Mutating a nanobody against a Haloarcula CARDB domain

The target is a CARDB domain-containing protein from Haloarcula, and the sequence shown may be just one domain of it. The site is a stretch of beta strands and adjoining loops, mixing acidic and hydrophobic side chains.

Target: MQLTNTGSTTQEFEFTVTVDRETVYEETHTVAADEDGATVELDDALPDRQGTITIATTIAGTDISEETTFDDDNCYDVIVEYTGDNVVHWQSGSSDCDAFQ

Starting nanobody: QVQLVESGGGSVQPGESLRLSCQASGRDSSIRNWAWYRQAPGKQRELVARIGSRGRTFYGDSAWGRFTISRDNTRNTVYLQMTSLNVEDTAVYYCNGQKATEDDGKYLKNYWGRGTQVTVSS

Predicted structure:
């Protein structure tokens, strides 16, 4: 999964992943902005185990946040984007986890 | 400095197809990750599709089953094949390319094209 900043100012992304009410990832990432923005790749943030998965992103020092819950048997990939106004969780899911990258 | 230039936009009728292209130019213009975004009048820009350096694809829900992203690394070009177009696909389509920073390689710098108009109307 990835954190990306397409806004105009550098932001701190407070990012968490919860599986069945257990926090399994919790980190704050600085995602720089410039004329075109920046991206941070997170290889280990999404779990390889089944369960109800909740991802949450807050832009530090603001009220801007987003939360998404996956509670089916699909595998997911996510792109977290700060747009300058909002955070959006772009998602892609498949029942074929081996083909899903 | 990298420049991204989109092409292939135009006006079509519902049910028709279009293929968008975006080419990176400039020295050291190799792109790690490509994406297509779109923005309709009065709406926020949305992610349509993304493709990584190893060919891993991501499709937003609006594109799923209808659009195909692909890349040609020898031409430093990304494509979006759009099929079964409908009026809701009318937007400016923007190419995004991400290139690794020199300092760390952990962060990616974004480059944006100026966009190409796609209009679907009957």
């Amino acid at each position: 999964m990835q954190l990306t900043n397409t806004g105009s100012t550098t932001q701190e992304f407070e990012f968490t992943v919860t599986v069945d009410r257990e926090t399994v990832y919790e980190e704050t990432h600085t995602v720089a902005a410039d004329e075109d923005g920046a991206t941070v790749e997170l290889d280990d943030a999404l779990p390889d185990r089944q369960g109800t998965i909740t991802i949450a992103t807050t832009i530090a020092g603001t009220d801007i946040s987003e939360e998404t819950t996956f509670d089916d048997d699909n595998c997911y990939d996510v792109i977290v984007e700060y747009t300058g106004d909002n955070v959006v969780h772009w998602q892609s899911g498949s029942s074929d986890c081996d083909a899903f990258q | 400095q990298v420049q991204l230039v989109e092409s292939g936009g135009g006006s079509v009728q519902p049910g028709e197809s279009l293929r968008l292209s975006c080419q990176a130019s400039g020295r050291d213009s190799s792109i790690r990750n490509w994406a297509w975004y779109r923005q309709a009048p009065g709406k926020q820009r949305e992610l349509v599709a993304r493709i990584g350096s190893r060919g891993r694809t991501f499709y937003g829900d609006s594109a799923w089953g209808r659009f195909t992203i692909s890349r040609d690394n020898t031409r430093n070009t990304v494509y979006l094949q759009m099929t079964s177009l409908n009026v809701e696909d009318t937007a400016v389509y923007y190419c995004n390319g991400q290139k690794a920073t020199e300092d760390d390689g952990k962060y990616l710098k974004n480059y944006w094209g100026r966009g190409t108009q796609v209009t679907v109307s009957s």

Numbering is sequential along each chain, with no antibody scheme. All structures and effects here are computed predictions about the interface, not measurements.

At the start, the binder's CDR3 runs along target residues D36 to E41, while CDR2 covers target D77, I79 and W90 to S92. Every mutation is in the binder, and each candidate is compared with the baseline, the best design so far.

The first candidate, L108H with N110R in CDR3, is predicted to impair binding. In the baseline, L108 pairs its backbone with target T39 and packs against T39 and E41, while N110 rests on target D36 and G37. The candidate has no reliable pose, so its contacts can't be read.

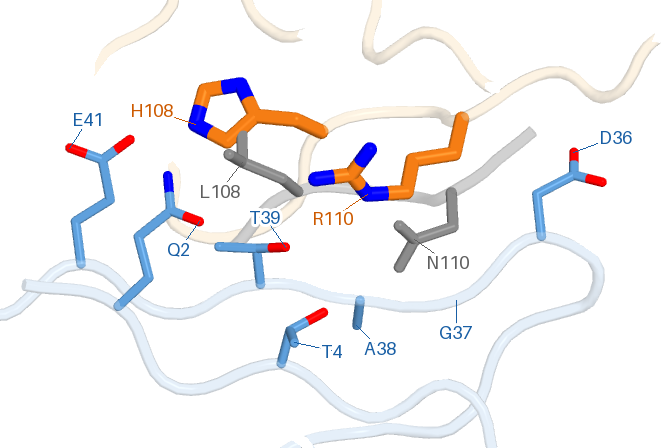
L108H and N110R near target D36 to E41, with old side chains gray, new ones orange and target residues blue. Throughout, dashed lines are the polar contacts of just the one model drawn; the text follows the consensus of the predictions, so the two can differ.

With F58N and N110R, predicted affinity decreases, again without a dependable pose. F58 in CDR2 normally spreads across target D77, I79 and W90 to S92. A small polar asparagine probably covers that patch poorly, though the arginine could also be responsible.

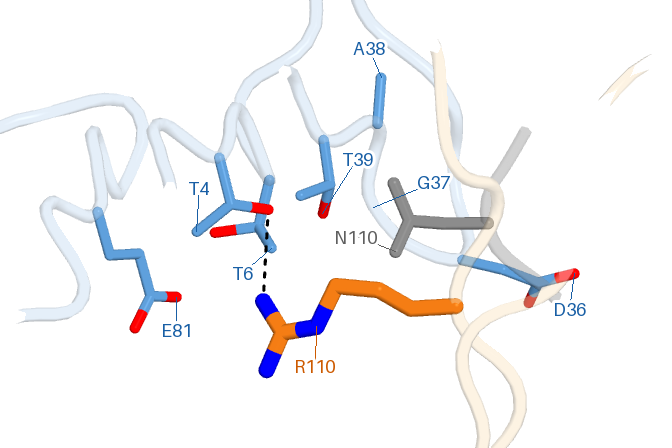
N110R beside target D36 to T39.

For K109N with N110F, the predicted effect is negative. K109 only grazes target D34 and G37, so the phenylalanine is the likelier cause, but the modelled placement is too uncertain to tell.

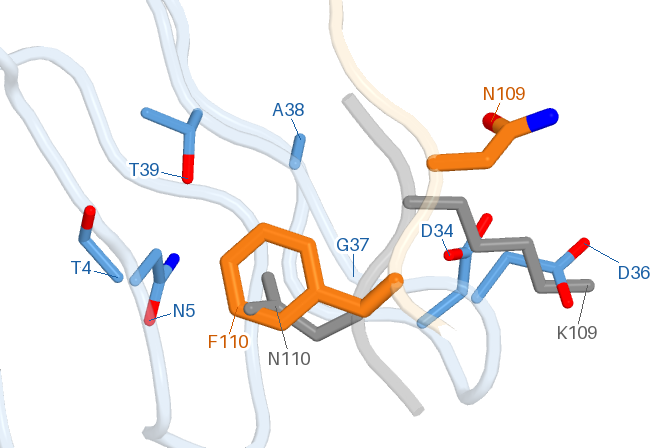
K109N and N110F near target D34, D36 and G37.

Pairing N110F with E102G is predicted to destabilize the complex and also leaves the pose unresolved. E102 has no lasting target contact to lose, which adds to the suspicion that phenylalanine fits poorly at 110.

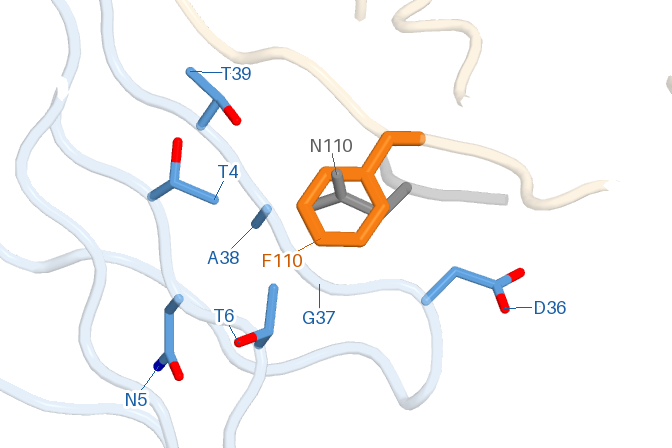
N110F among target T4 to T6 and D36 to T39.

K99R with K106R, both in CDR3, is predicted to improve binding and becomes the baseline. Position 99 makes no stable contact either way. K106 only brushed target T39 to E41, whereas R106 forms a backbone-to-backbone hydrogen bond with E41, plausibly extending the strand pairing. In the binder's framework, Q44 gains a hydrogen bond to target D85, while R45 loses its bonds to target T6 and E81.

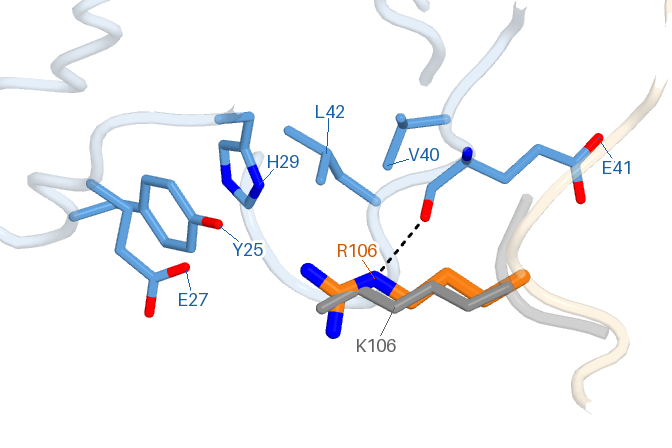
K106R near target V40, E41 and L42, with the old binder laid onto the new pose.

With R32S in CDR1 and N110H, predicted affinity increases sharply, and both are carried forward. S32 gives up a salt bridge to target E41. H110 keeps the asparagine's hydrogen bonds to target T39 and the A38 backbone, adding packing on A38 and a backbone pairing with G37. Binder Y107 also settles onto A38. Histidine offers a flat ring that can still hydrogen bond, which may explain the gain, although R32S could contribute.

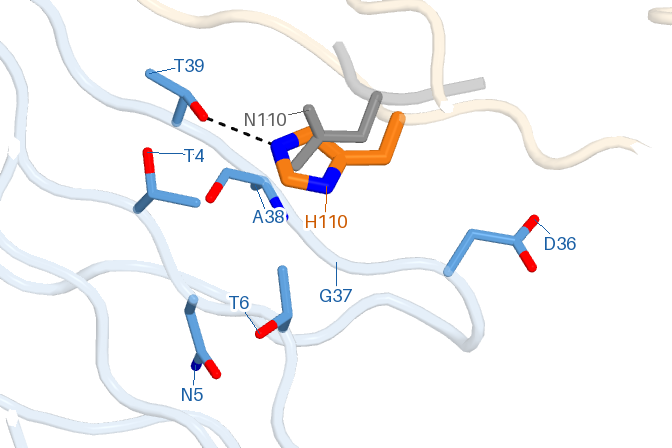
N110H against target D36, G37, A38 and T39.

W34M with R54G leaves predicted binding about the same. Neither position, in CDR1 and CDR2 respectively, engages the target consistently before or after, and the baseline stays.

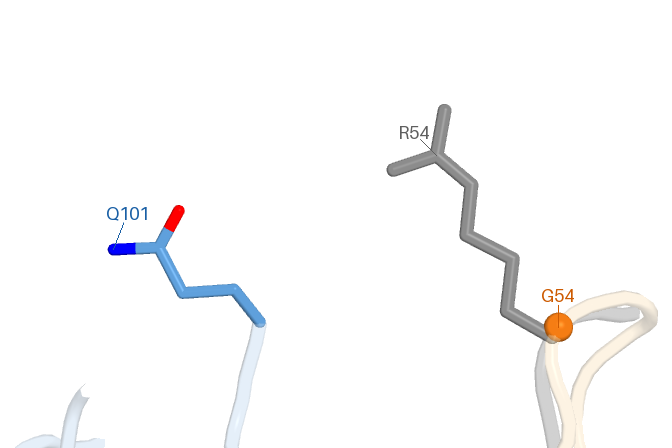
R54G near target Q101.

Y107L with H110L is predicted to impair binding severely. L107 merely skims the target where tyrosine packed on A38 and V40. L110 still touches target A38 but loses the hydrogen bonds of H110, and binder W112 loses its hold on target D36. A purely hydrophobic side chain seems a poor match for the polar groups around 110.

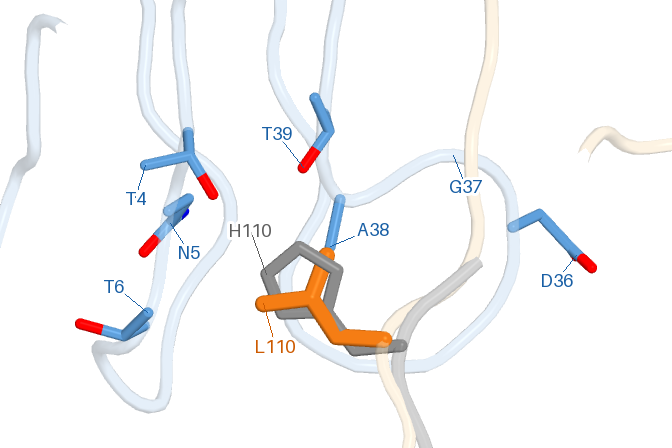
H110L beside target T4 and D36 to T39.

For R106K with H110Y, the predicted effect is strongly negative, and no trustworthy pose emerges. These mutations replace the residues that bond to target E41 and to G37 through T39. Tyrosine may be too large at 110, but the return to lysine could matter too.

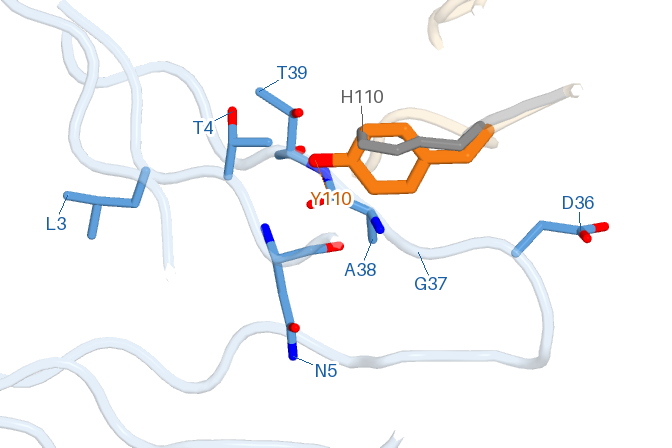
H110Y near target D36 to T39, with the variant laid onto the earlier design's pose.

R50Y with G52L in CDR2 is predicted to stabilize the complex, making this the new baseline. Y50 keeps the packing on target I79 but drops the arginine's hydrogen bond to target Q2, which binder N33 picks up. L52 lightly touches target Q2, D77 and I79, where glycine made no steady contact. More nonpolar surface around I79 is a plausible reason, though the two mutations can't be separated.

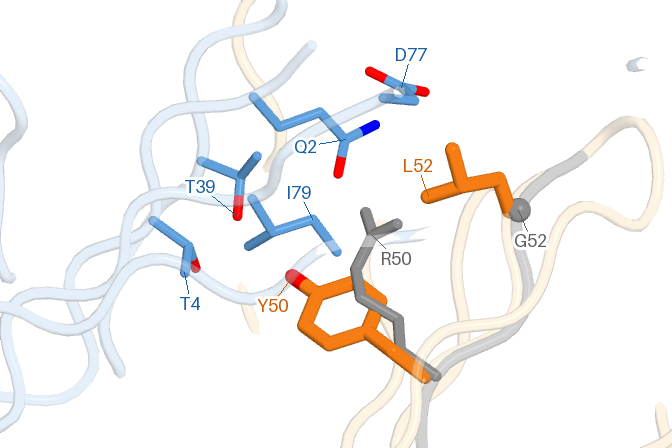
R50Y and G52L near target Q2, D77 and I79.

Y50F with K109L has a roughly neutral predicted effect and is not kept. F50 packs on target Q2 and I79, while L109 stays peripheral. Binder Q98 replaces N33 as the hydrogen bond partner of Q2. The tyrosine hydroxyl appears dispensable.

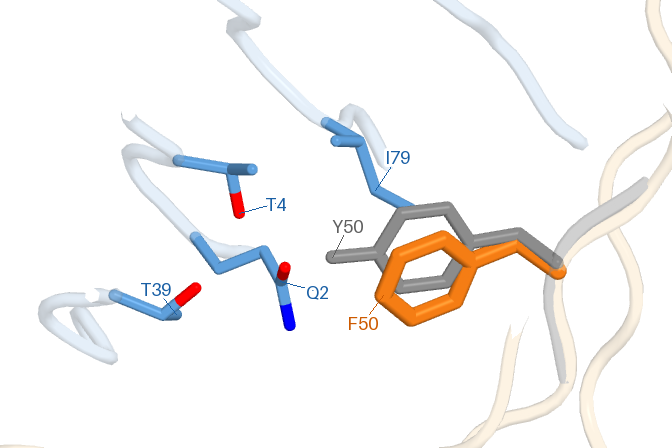
Y50F next to target Q2 and I79.

With L52N and Y107F, predicted affinity hardly moves, so the baseline stands. N52 is as loosely engaged as leucine, and F107 keeps target A38 while trading V40 for A32. The bond from binder N33 to target Q2 disappears with no evident net cost.

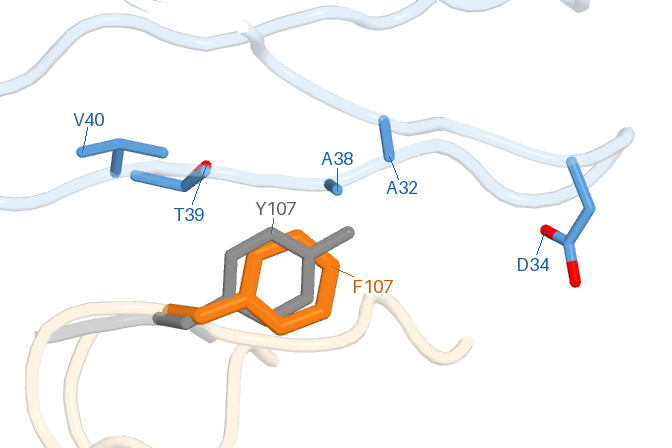
Y107F near target A32, A38 and V40.

Y50L with L108V is predicted to destabilize the complex substantially. L50 still packs on target I79. V108 keeps its backbone bond to target T39 but no longer packs on E41, and the binder loses hydrogen bonds from N33 to target Q2, Q98 to T39 and H110 to T4. The shorter, branched valine may unsettle CDR3, though losing the ring at 50 could also hurt.

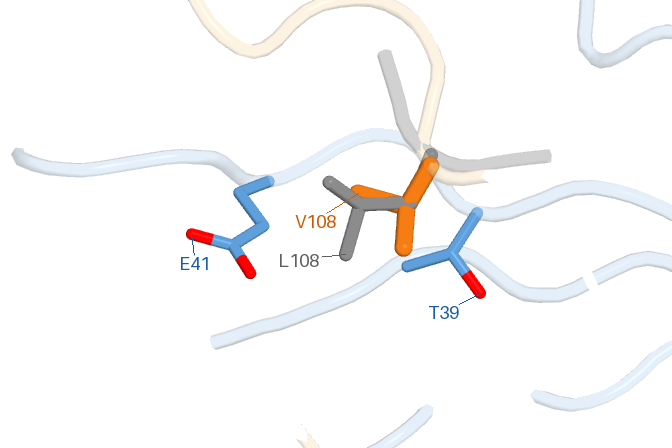
L108V beside target T39 and E41.

For L52F with R106G, predicted affinity decreases. F52 gains packing on target Q2 and I79. G106 retains the backbone bond to target E41 but loses the salt bridge that R106 makes with target D43 in this baseline. Binder Y37 also loses a hydrogen bond to target E81. The missing charge and glycine's flexibility may outweigh the added packing.

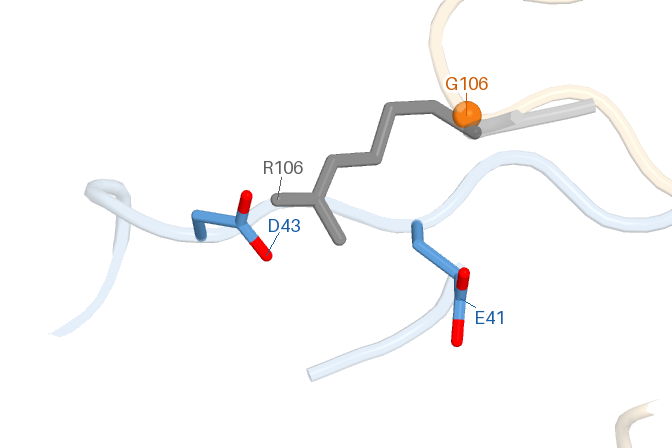
R106G near target E41 and D43.

Y50H with F58M is predicted to impair binding. H50 still meets target I79, and M58 touches the same target residues as phenylalanine. The bond from binder N33 to target Q2 goes, but it also went in neutral candidates, so the contacts don't explain this result.

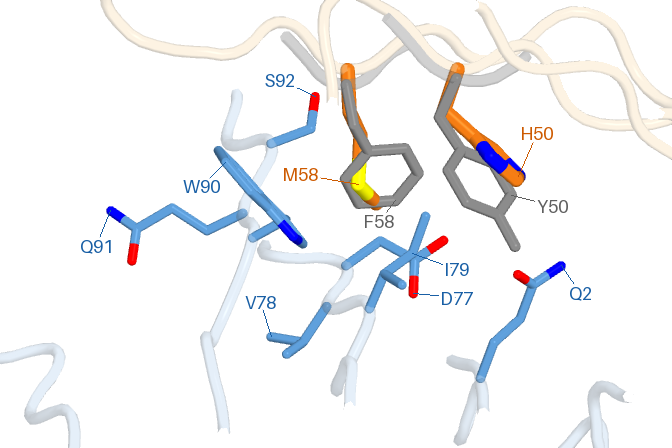
Y50H and F58M by target D77 to I79 and W90 to S92.

R54G with G105P leaves predicted affinity essentially unchanged and is not carried forward. R54 only grazed target Q101, and position 105 in CDR3 just brushes target E41 as either glycine or proline.

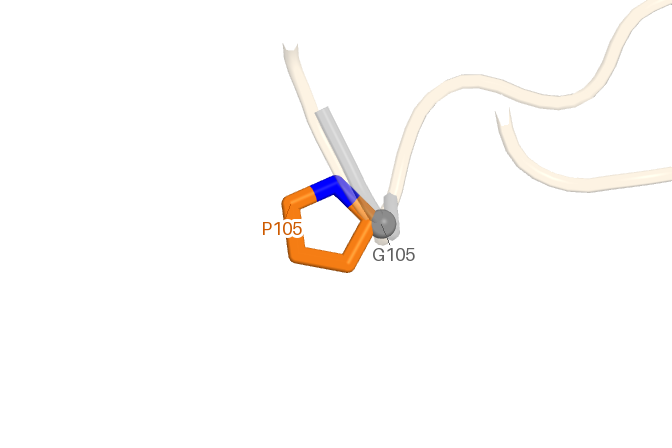
G105P, with no target residue close enough to be drawn.

The best design is therefore the baseline carrying R32S, R50Y, G52L, K99R, K106R and N110H. It is predicted to bind far better than the start, with a confidently modelled interface.

Final nanobody: QVQLVESGGGSVQPGESLRLSCQASGRDSSISNWAWYRQAPGKQRELVAYILSRGRTFYGDSAWGRFTISRDNTRNTVYLQMTSLNVEDTAVYYCNGQRATEDDGRYLKHYWGRGTQVTVSS

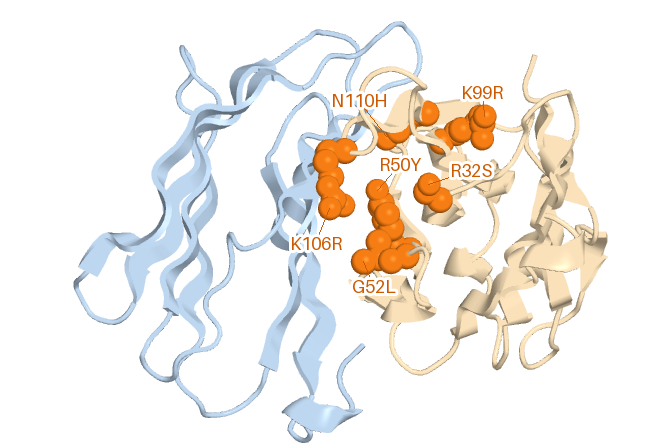
The whole final complex, with the target pale blue, the binder pale orange and side chains that differ from the start as orange spheres.

For this target, the predictions favor a CDR3 whose backbone pairs with target G37, T39 and E41 through binder positions 110, 108 and 106. They favor histidine at 110 for combined packing and hydrogen bonding, leucine at 108, an aromatic ring at 107, and arginine at 106 facing target D43. In CDR2, they favor tyrosine or phenylalanine at 50 over target I79, and phenylalanine at 58 across the I79 and W90 patch. Binder R56 against target D77 and W112 against target T6 and D36 also sit in the interface, though neither is varied. Binder positions 34, 54 and 105 look tolerant.

Because mutations come in pairs, the things to avoid are inferences. Predicted binding falls in candidates with arginine, phenylalanine, tyrosine or leucine at 110, histidine or valine at 108, leucine at 107, lysine or glycine replacing R106, leucine or histidine at 50, phenylalanine at 52, and asparagine or methionine at 58.